A nanobody against a DUF3052 domain-containing protein

Target sequence: MAGYSETPLFKKLGIKENFRLALINAPENFEEQLGELPLGVIVNDKSRQPLNLILFFTKKELELNKNFPKLAKRVAPAGMLWVAWPKKASGVTTDLSFDVVQEIGLNAGMVDTKICAVDAVWSGLRFVFRLKDRARMSEL

Starting nanobody: DVQLVESGGGLVQPGGSLRLSCAASESDDSFHSDAWYRQGPGEQRELVAVIYISGELDYADSVKGRFTISRDNAKNMVYLLMSNLRPEDTAVYYCNRNWGEPWGQGTQVTVSS

The two are predicted to dock like this:
Amino acid sequence: MAGYSETPLFKKLGIKENFRLALINAPENFEEQLGELPLGVIVNDKSRQPLNLILFFTKKELELNKNFPKLAKRVAPAGMLWVAWPKKASGVTTDLSFDVVQEIGLNAGMVDTKICAVDAVWSGLRFVFRLKDRARMSEL
Amino acid sequence: DVQLVESGGGLVQPGGSLRLSCAASESDDSFHSDAWYRQGPGEQRELVAVIYISGELDYADSVKGRFTISRDNAKNMVYLLMSNLRPEDTAVYYCNRNWGEPWGQGTQVTVSS
């Protein structure tokens, strides 16, 4: 756990009321770390509705490359895709780094807007659609 | 936790110019986008200009060619230069690097003949 910060993790991630979320490959008990979520939040909804937020945990570049484009298609035009990967200091084996994660997201057509610690083990990088692309996506 | 303080708003005639400023309360993490949003009377807050982490710039169609976002890293300042202002630009303007909450107090821009 990244200290006893007064800022709840769900606020750091940008989770708001009525959000549709997907948590993918999340560590055991991650939902406990999120704490009490805002009213109306739906986690791992089975509908085909666009998602406001995806949080994808991964340790492998090949897995991220394969899945990022698929996940991006599930994100609403104003939504976000967080990629979480292990910090160097965590001791967890990974071939991911900020530069690798950033490059994959940019190549998939999204843009990174925020980096933060998800917790003591995981770094997070948030991707959104570029402002110029979002109007076009809403028309389609 | 960095606080952002907006300033530079005011009353201006159509066709006029203003330069908004966004001051960070302290130096912080080095990897974030900087953005300007605005909220007109009875409207939802909308994103109008952004500098992405990569340095790429982007603007809403409604302000493209009239607004310029810039950053001075030495001063920890972000700016929005607004030119050829129109009555529909009337709003409270907010700078933000969180892509959402929390929001500052904002700075009021009023364009009125």
């Amino acid at each position: 756990m990244a200290g006893y910060s007064e800022t709840p993790l769900f606020k750091k991630l940008g989770i708001k009321e009525n959000f549709r979320l997907a948590l993918i490959n999340a560590p055991e008990n991650f939902e406990e770390q999120l704490g009490e979520l805002p009213l109306g939040v739906i986690v791992n909804d089975k509908s085909r509705q666009p998602l406001n937020l995806i949080l994808f945990f991964t340790k492998k570049e090949l897995e991220l490359n394969k899945n990022f484009p698929k996940l991006a298609k599930r994100v609403a035009p104003a939504g976000m895709l967080w990629v979480a990967w292990p910090k160097k200091a965590s001791g967890v084996t990974t071939d991911l780094s900020f530069d690798v994660v950033q490059e994959i997201g940019l190549n998939a057509g999204m843009v990174d807007t925020k980096i933060c610690a998800v917790d003591a083990v995981w770094s997070g990088l948030r991707f959104v659609f570029r402002l110029k692309d979002r109007a076009r996506m809403s028309e389609l | 936790d960095v606080q952002l303080v907006e300033s530079g708003g005011g009353l201006v005639q159509p066709g006029g110019s203003l330069r908004l400023s966004c001051a960070a309360s302290e130096s912080d993490d080095s990897f974030h986008s900087d953005a300007w949003y605005r909220q007109g009377p009875g409207e939802q807050r909308e994103l109008v200009a952004v500098i992405y982490i990569s340095g790429e710039l982007d603007y809403a169609d409604s302000v493209k060619g009239r607004f310029t976002i810039s950053r001075d890293n030495a001063k920890n300042m972000v700016y929005l230069l607004m030119s050829n202002l129109r009555p529909e630009d009337t709003a409270v303007y907010y700078c933000n690097r969180n892509w959402g909450e929390p929001w500052g107090q904002g700075t009021q821009v009023t364009v009125s003949s």

The site combined a stretch of the target's strand, V111 to I115, with nearby residues including helical F98, strand residue R126, and R130, L131 and K132. Both chains are numbered sequentially, without an antibody numbering scheme. Every structure and every effect on binding described here was computed, and none was measured.

In the starting model, the binder's CDR1 residues F31 and S33 and CDR2 residues Y52 and I53 lay along the strand, while CDR3 reached target R126. Binder L47, E56 and D58 met the target between R130 and K132. This design was the first lead, and each round's edits to the binder were compared with the current lead.

Round 1 made Y59R/G100A. Y59 in CDR2 had only grazed target L131, and G100 in CDR3 had only grazed target K16. The calculation rated the variant about level with the lead, and it was not kept. R59 still brushed L131, and A100 had no steady contact. Elsewhere one hydrogen bond appeared while two others and some packing were lost. Both positions seemed peripheral to the interface.

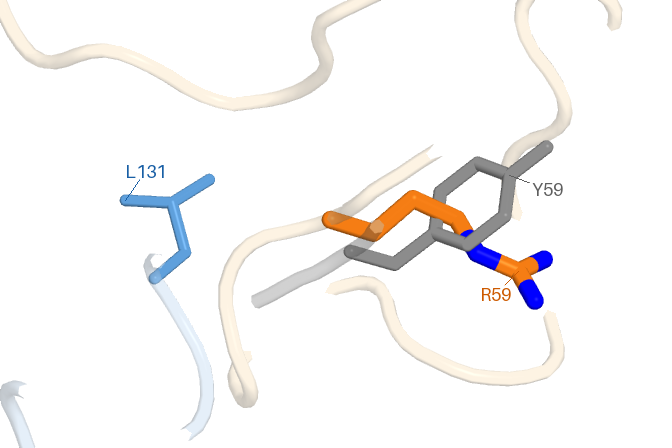
Y59R near target L131, with the old side chain gray, the new one orange and target residues blue, as in all close-ups. Dashes in these pictures mark polar contacts in a single prediction; the text counts only contacts that most of the models share.

Round 2 tested I53S in CDR2, where isoleucine had packed against target D112, T113 and K114. The calculation strongly disfavored it and found no reliable binding pose. Serine is small and polar, and probably could not replace the nonpolar surface that isoleucine had laid across the strand.

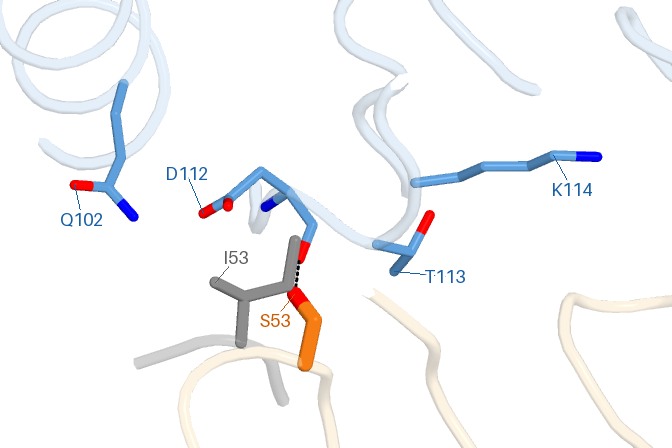
I53S with target Q102, D112, T113 and K114.

Round 3 combined D29W/D58E. D29 in CDR1 had no steady partner, while D58 in CDR2 packed against target L131 and K132 and hydrogen-bonded to their backbone. The pair was favored and became the current lead. W29 packed against target I115 and C116. E58, one methylene longer than aspartate, kept both hydrogen bonds and now rested on R130 and L131. Binder S33 lost its backbone-to-backbone bond with T113, and Y52 lost its contacts with R130 and L131. The new aromatic surface or the longer acid may have outweighed these losses, but neither was tested alone.

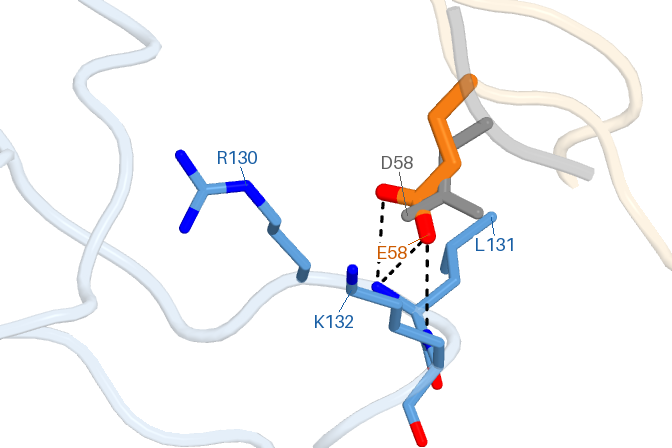
D58E with target R130, L131 and K132.

In round 4 the edits were F31W/S54Y. In the current lead, F31 rested on target F98, and S54 in CDR2 lightly touched target Q102, L106 and D112. This variant was heavily disfavored, with no dependable pose. Both edits added bulk, so crowding was plausible, although it could not be assigned to either position.

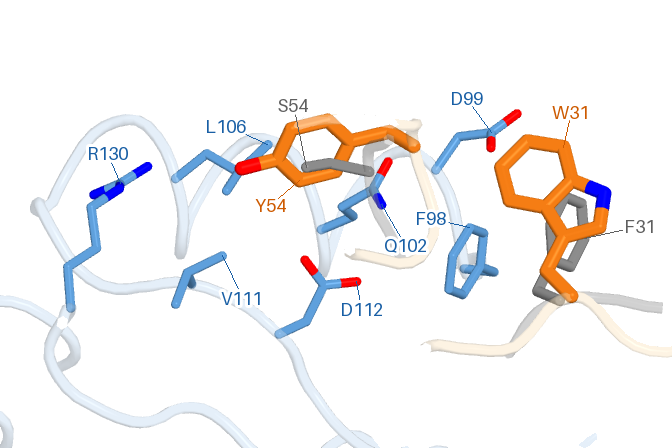
F31W/S54Y laid onto the lead's pose, with target residues including F98, Q102, L106 and D112.

Round 5 changed the same two positions and one more, with F31I/S54E/E56D. E56 in CDR2 had packed against target R130 and formed a salt bridge with it. Again the calculation went sharply against the variant and could not place it with confidence. Aspartate might have been too short for the bridge, or E54 might have been repelled by target D112. The effects of the three edits could not be separated.

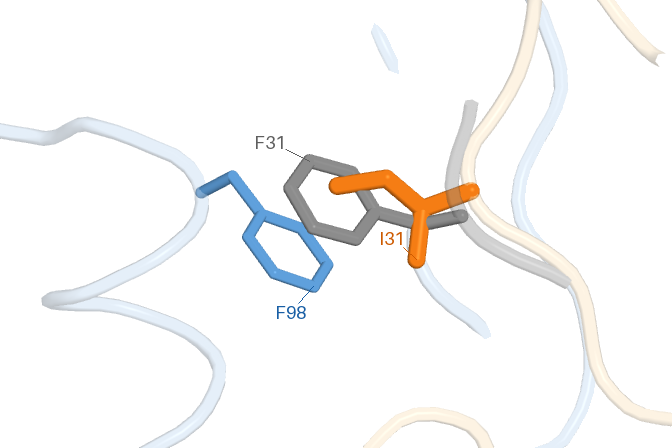
F31I laid onto the lead's pose, beside target F98.

Round 6 tried S54G/E56L, replacing the lightly engaged serine and the glutamate paired with target R130. The result was strongly disfavored. G54 only skimmed target Q102, and L56 still packed against R130 but had no charge to offer it. Loss of the salt bridge was a likely cost, though glycine may also have loosened the loop.

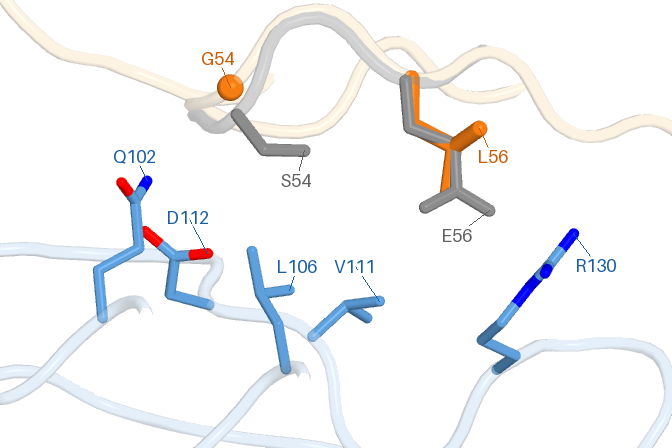
S54G/E56L with target Q102, L106, V111, D112 and R130.

Round 7 introduced Y52R/E58R/W99Y. Y52 had packed against target V111 and T113, and E58 had held the backbone of L131 and K132. W99 in CDR3 had covered target T113, K114 and R126, with a backbone hydrogen bond to K114. The calculation disfavored the set by a wide margin, and no trustworthy pose emerged. Two new arginines near an already positive part of the target may have been repelled, and the smaller ring at 99 may have covered less of the strand.

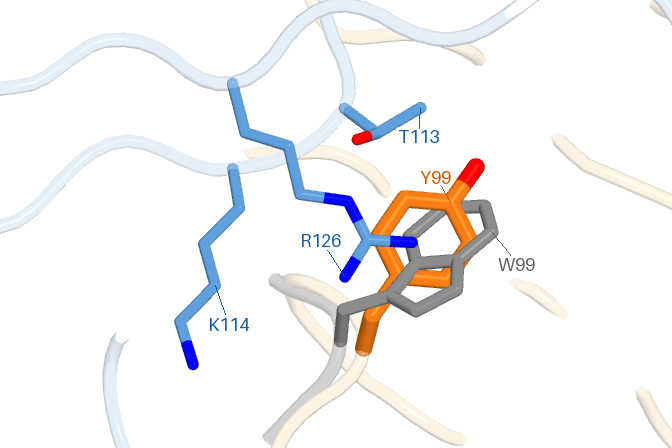
W99Y laid onto the lead's pose, with target T113, K114 and R126.

Round 8 made Y52H/E58S, again replacing the tyrosine on the target's strand and the glutamate at its L131 and K132. This too was strongly disfavored. H52 kept V111 but lost T113, and S58 made no lasting contact, although binder I53 gained packing against target I115. Both replacements were shorter and probably fell short of their former partners.

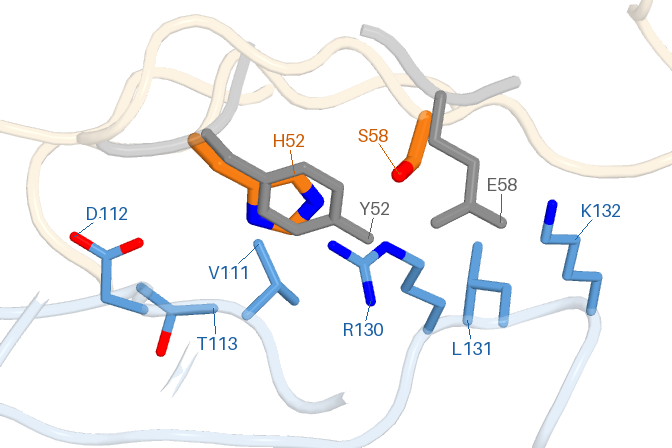
Y52H/E58S with target V111 to T113 and R130 to K132.

Round 9 tested Y52F alone, removing only the hydroxyl from the ring that lay on target V111 and T113. The calculation disfavored it severely, leaving no convincing pose. The lead's contacts did not explain so large an effect. Y52 had hydrogen-bonded to the backbone of target L131 in the starting model, which hinted at a polar role, but that bond was absent from the current lead.

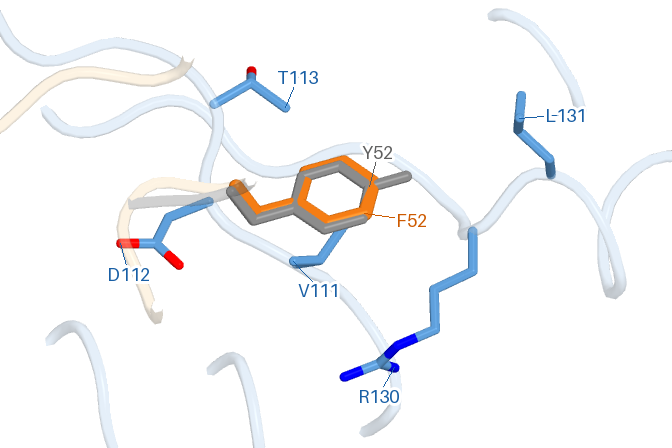
Y52F with target V111, D112, T113, R130 and L131.

Round 10 paired S33T/I53L. S33 had packed against target T113 and hydrogen-bonded to its backbone, and I53 had touched target F98 as well as D112 to K114. Conservative as they were, the edits were heavily disfavored and gave no reliable pose. Threonine adds a methyl group and leucine moves a branch point, so either might have spoiled a close fit against the strand.

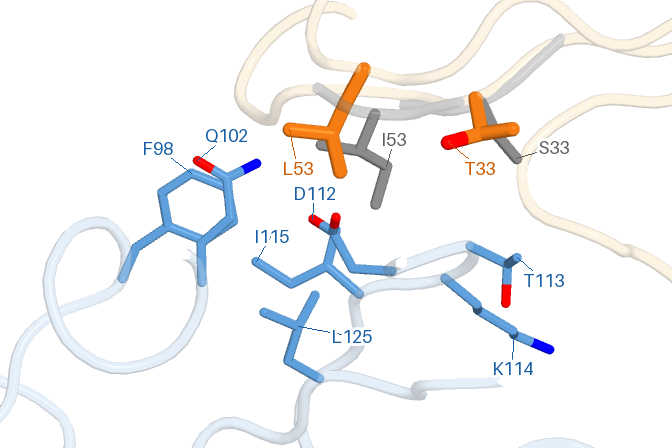
S33T/I53L laid onto the lead's pose, with target residues including F98 and D112 to I115.

Round 11 made the single edit F31K, where phenylalanine had rested on target F98. The calculation favored it, and it became the current lead. K31 still packed against F98, and binder S54 gained packing against target L106. An aromatic ring was evidently unnecessary here. Lysine's methylene chain can pack while its charged tip stays in water, though the contacts did not fully account for the gain.

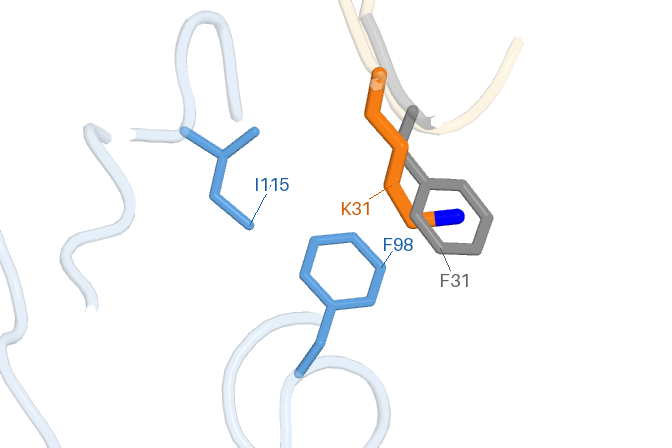
F31K with target F98 and I115.

Round 12 combined H32N/S33A/N98L. H32 in CDR1 had no steady contact, S33 lay against target T113, and the binder's N98 in CDR3 packed against target K114. The variant was disfavored and set aside. Its pose shifted, with N32 only brushing T113 and K114, A33 pairing backbone to backbone with T113, and L98 packing against T113 and making a backbone hydrogen bond to R126. Binder K31 gained a backbone bond to I115 but left F98, while I53 lost a backbone bond to D112 and S54 left L106. The shift seemed to cost more than it returned.

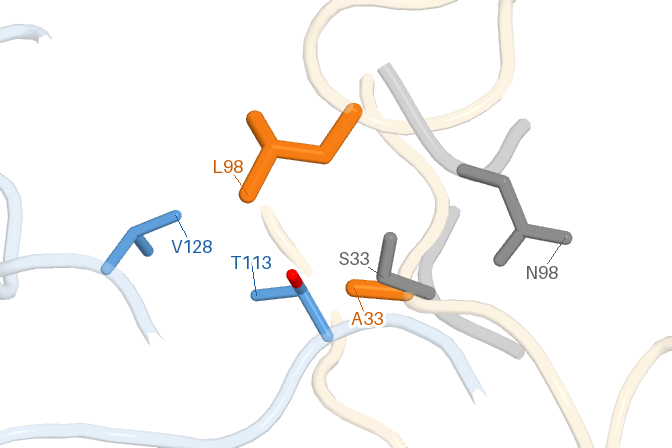
S33A and N98L with target T113 and V128, the old binder laid onto the new pose.

Round 13 tried Y52I, replacing the ring on target V111 and T113 with a branched aliphatic group. It was strongly disfavored, with no credible pose. Since phenylalanine had also fared badly on its own, nonpolar packing was apparently insufficient, and the position seemed to need both tyrosine's ring and its hydroxyl.

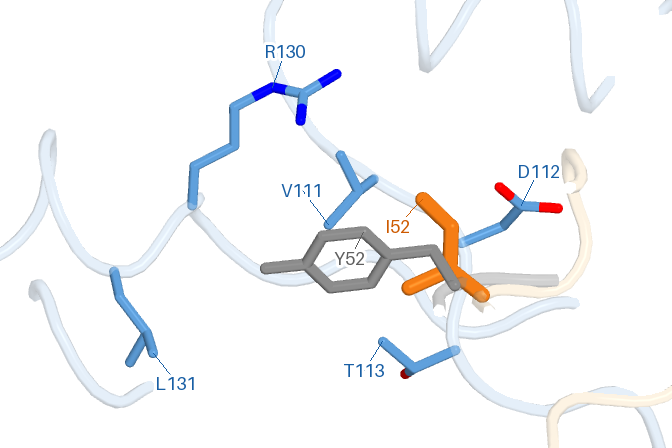
Y52I with target V111, D112, T113, R130 and L131.

Round 14 tested I53D. The isoleucine had packed against target F98, D112, T113 and K114, and its backbone was hydrogen-bonded to that of D112. The calculation came down heavily against the edit and could not settle on a pose. As with serine, nonpolar surface was lost, and here a negative charge would also have sat beside D112. Together with the leucine variant, this suggested a need for isoleucine's particular shape.

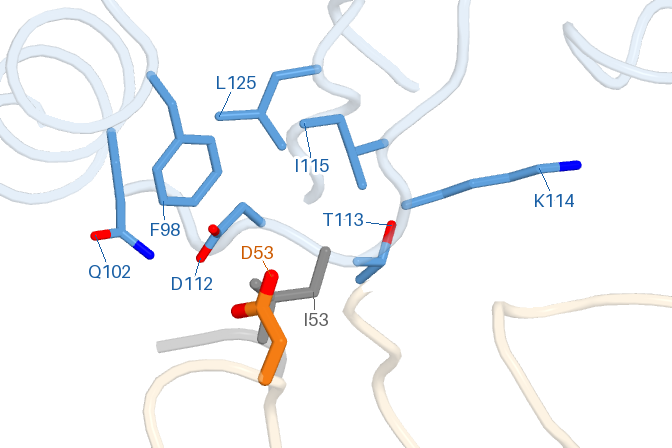
I53D laid onto the lead's pose, with target residues including F98 and D112 to I115.

Round 15 made D28I/H32N/S33A, all in CDR1. Neither D28 nor H32 had a steady partner, and S33 had hydrogen-bonded to the backbone of target T113. The combination was favored by the calculation and became the current lead. I28 made no steady contact, but N32 packed against target K114 and hydrogen-bonded to the backbone of I115, while A33 paired backbone to backbone with T113. Binder N98 traded packing on K114 for a backbone hydrogen bond to it, W99 gained a bond to the backbone of T113, and S54 left L106. The added bonds along the strand probably helped. Round 12 had shared H32N/S33A, so the difference lay in keeping N98, adding I28, or both.

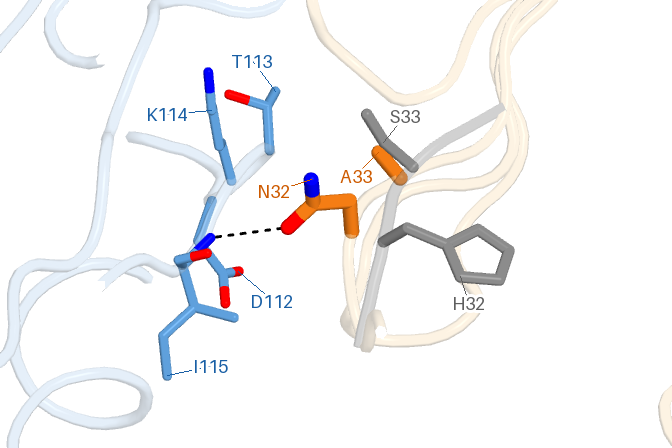
H32N/S33A with target D112, T113, K114 and I115.

That design was the best overall. It carried D28I/D29W/F31K/H32N/S33A/D58E, had a confidently predicted interface, and was strongly favored over the start.

Final nanobody: DVQLVESGGGLVQPGGSLRLSCAASESIWSKNADAWYRQGPGEQRELVAVIYISGELEYADSVKGRFTISRDNAKNMVYLLMSNLRPEDTAVYYCNRNWGEPWGQGTQVTVSS

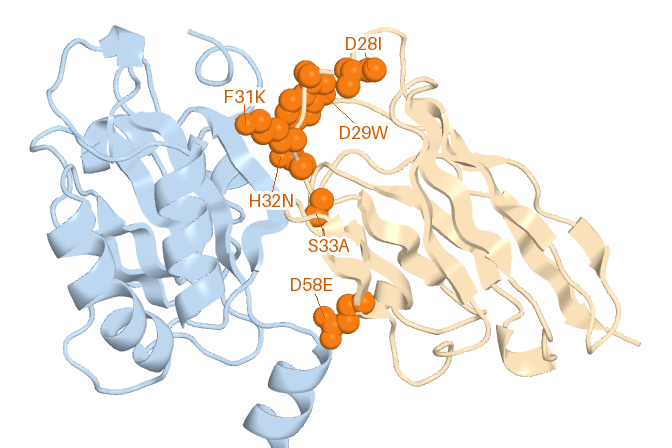
The final complex, with the target pale blue, the binder pale orange and side chains that differ from the start as orange spheres.

The predictions favored a binder that followed the target's V111 to I115 strand closely and satisfied its backbone with hydrogen bonds. Tyrosine at binder position 52 and isoleucine at 53 had the clearest support, since every single edit to either was strongly disfavored. In the best model, a compact polar residue at 32, a small one at 33, asparagine at 98 and tryptophan at 99 supplied the bonds to the strand, while lysine at 31 packed against target F98 and I115. Tryptophan at 29 arrived in a favored pair but was not among the final steady contacts.

At target R130 to K132, the favored designs kept leucine at binder 47 for packing and glutamates at 56 and 58, one for the salt bridge and one for backbone hydrogen bonds. The predictions argued against small polar or acidic residues at 53 and any of the tested substitutes for tyrosine at 52. On weaker evidence from combined edits, they also argued against removing either acid, replacing serine at 54, or putting leucine at 98.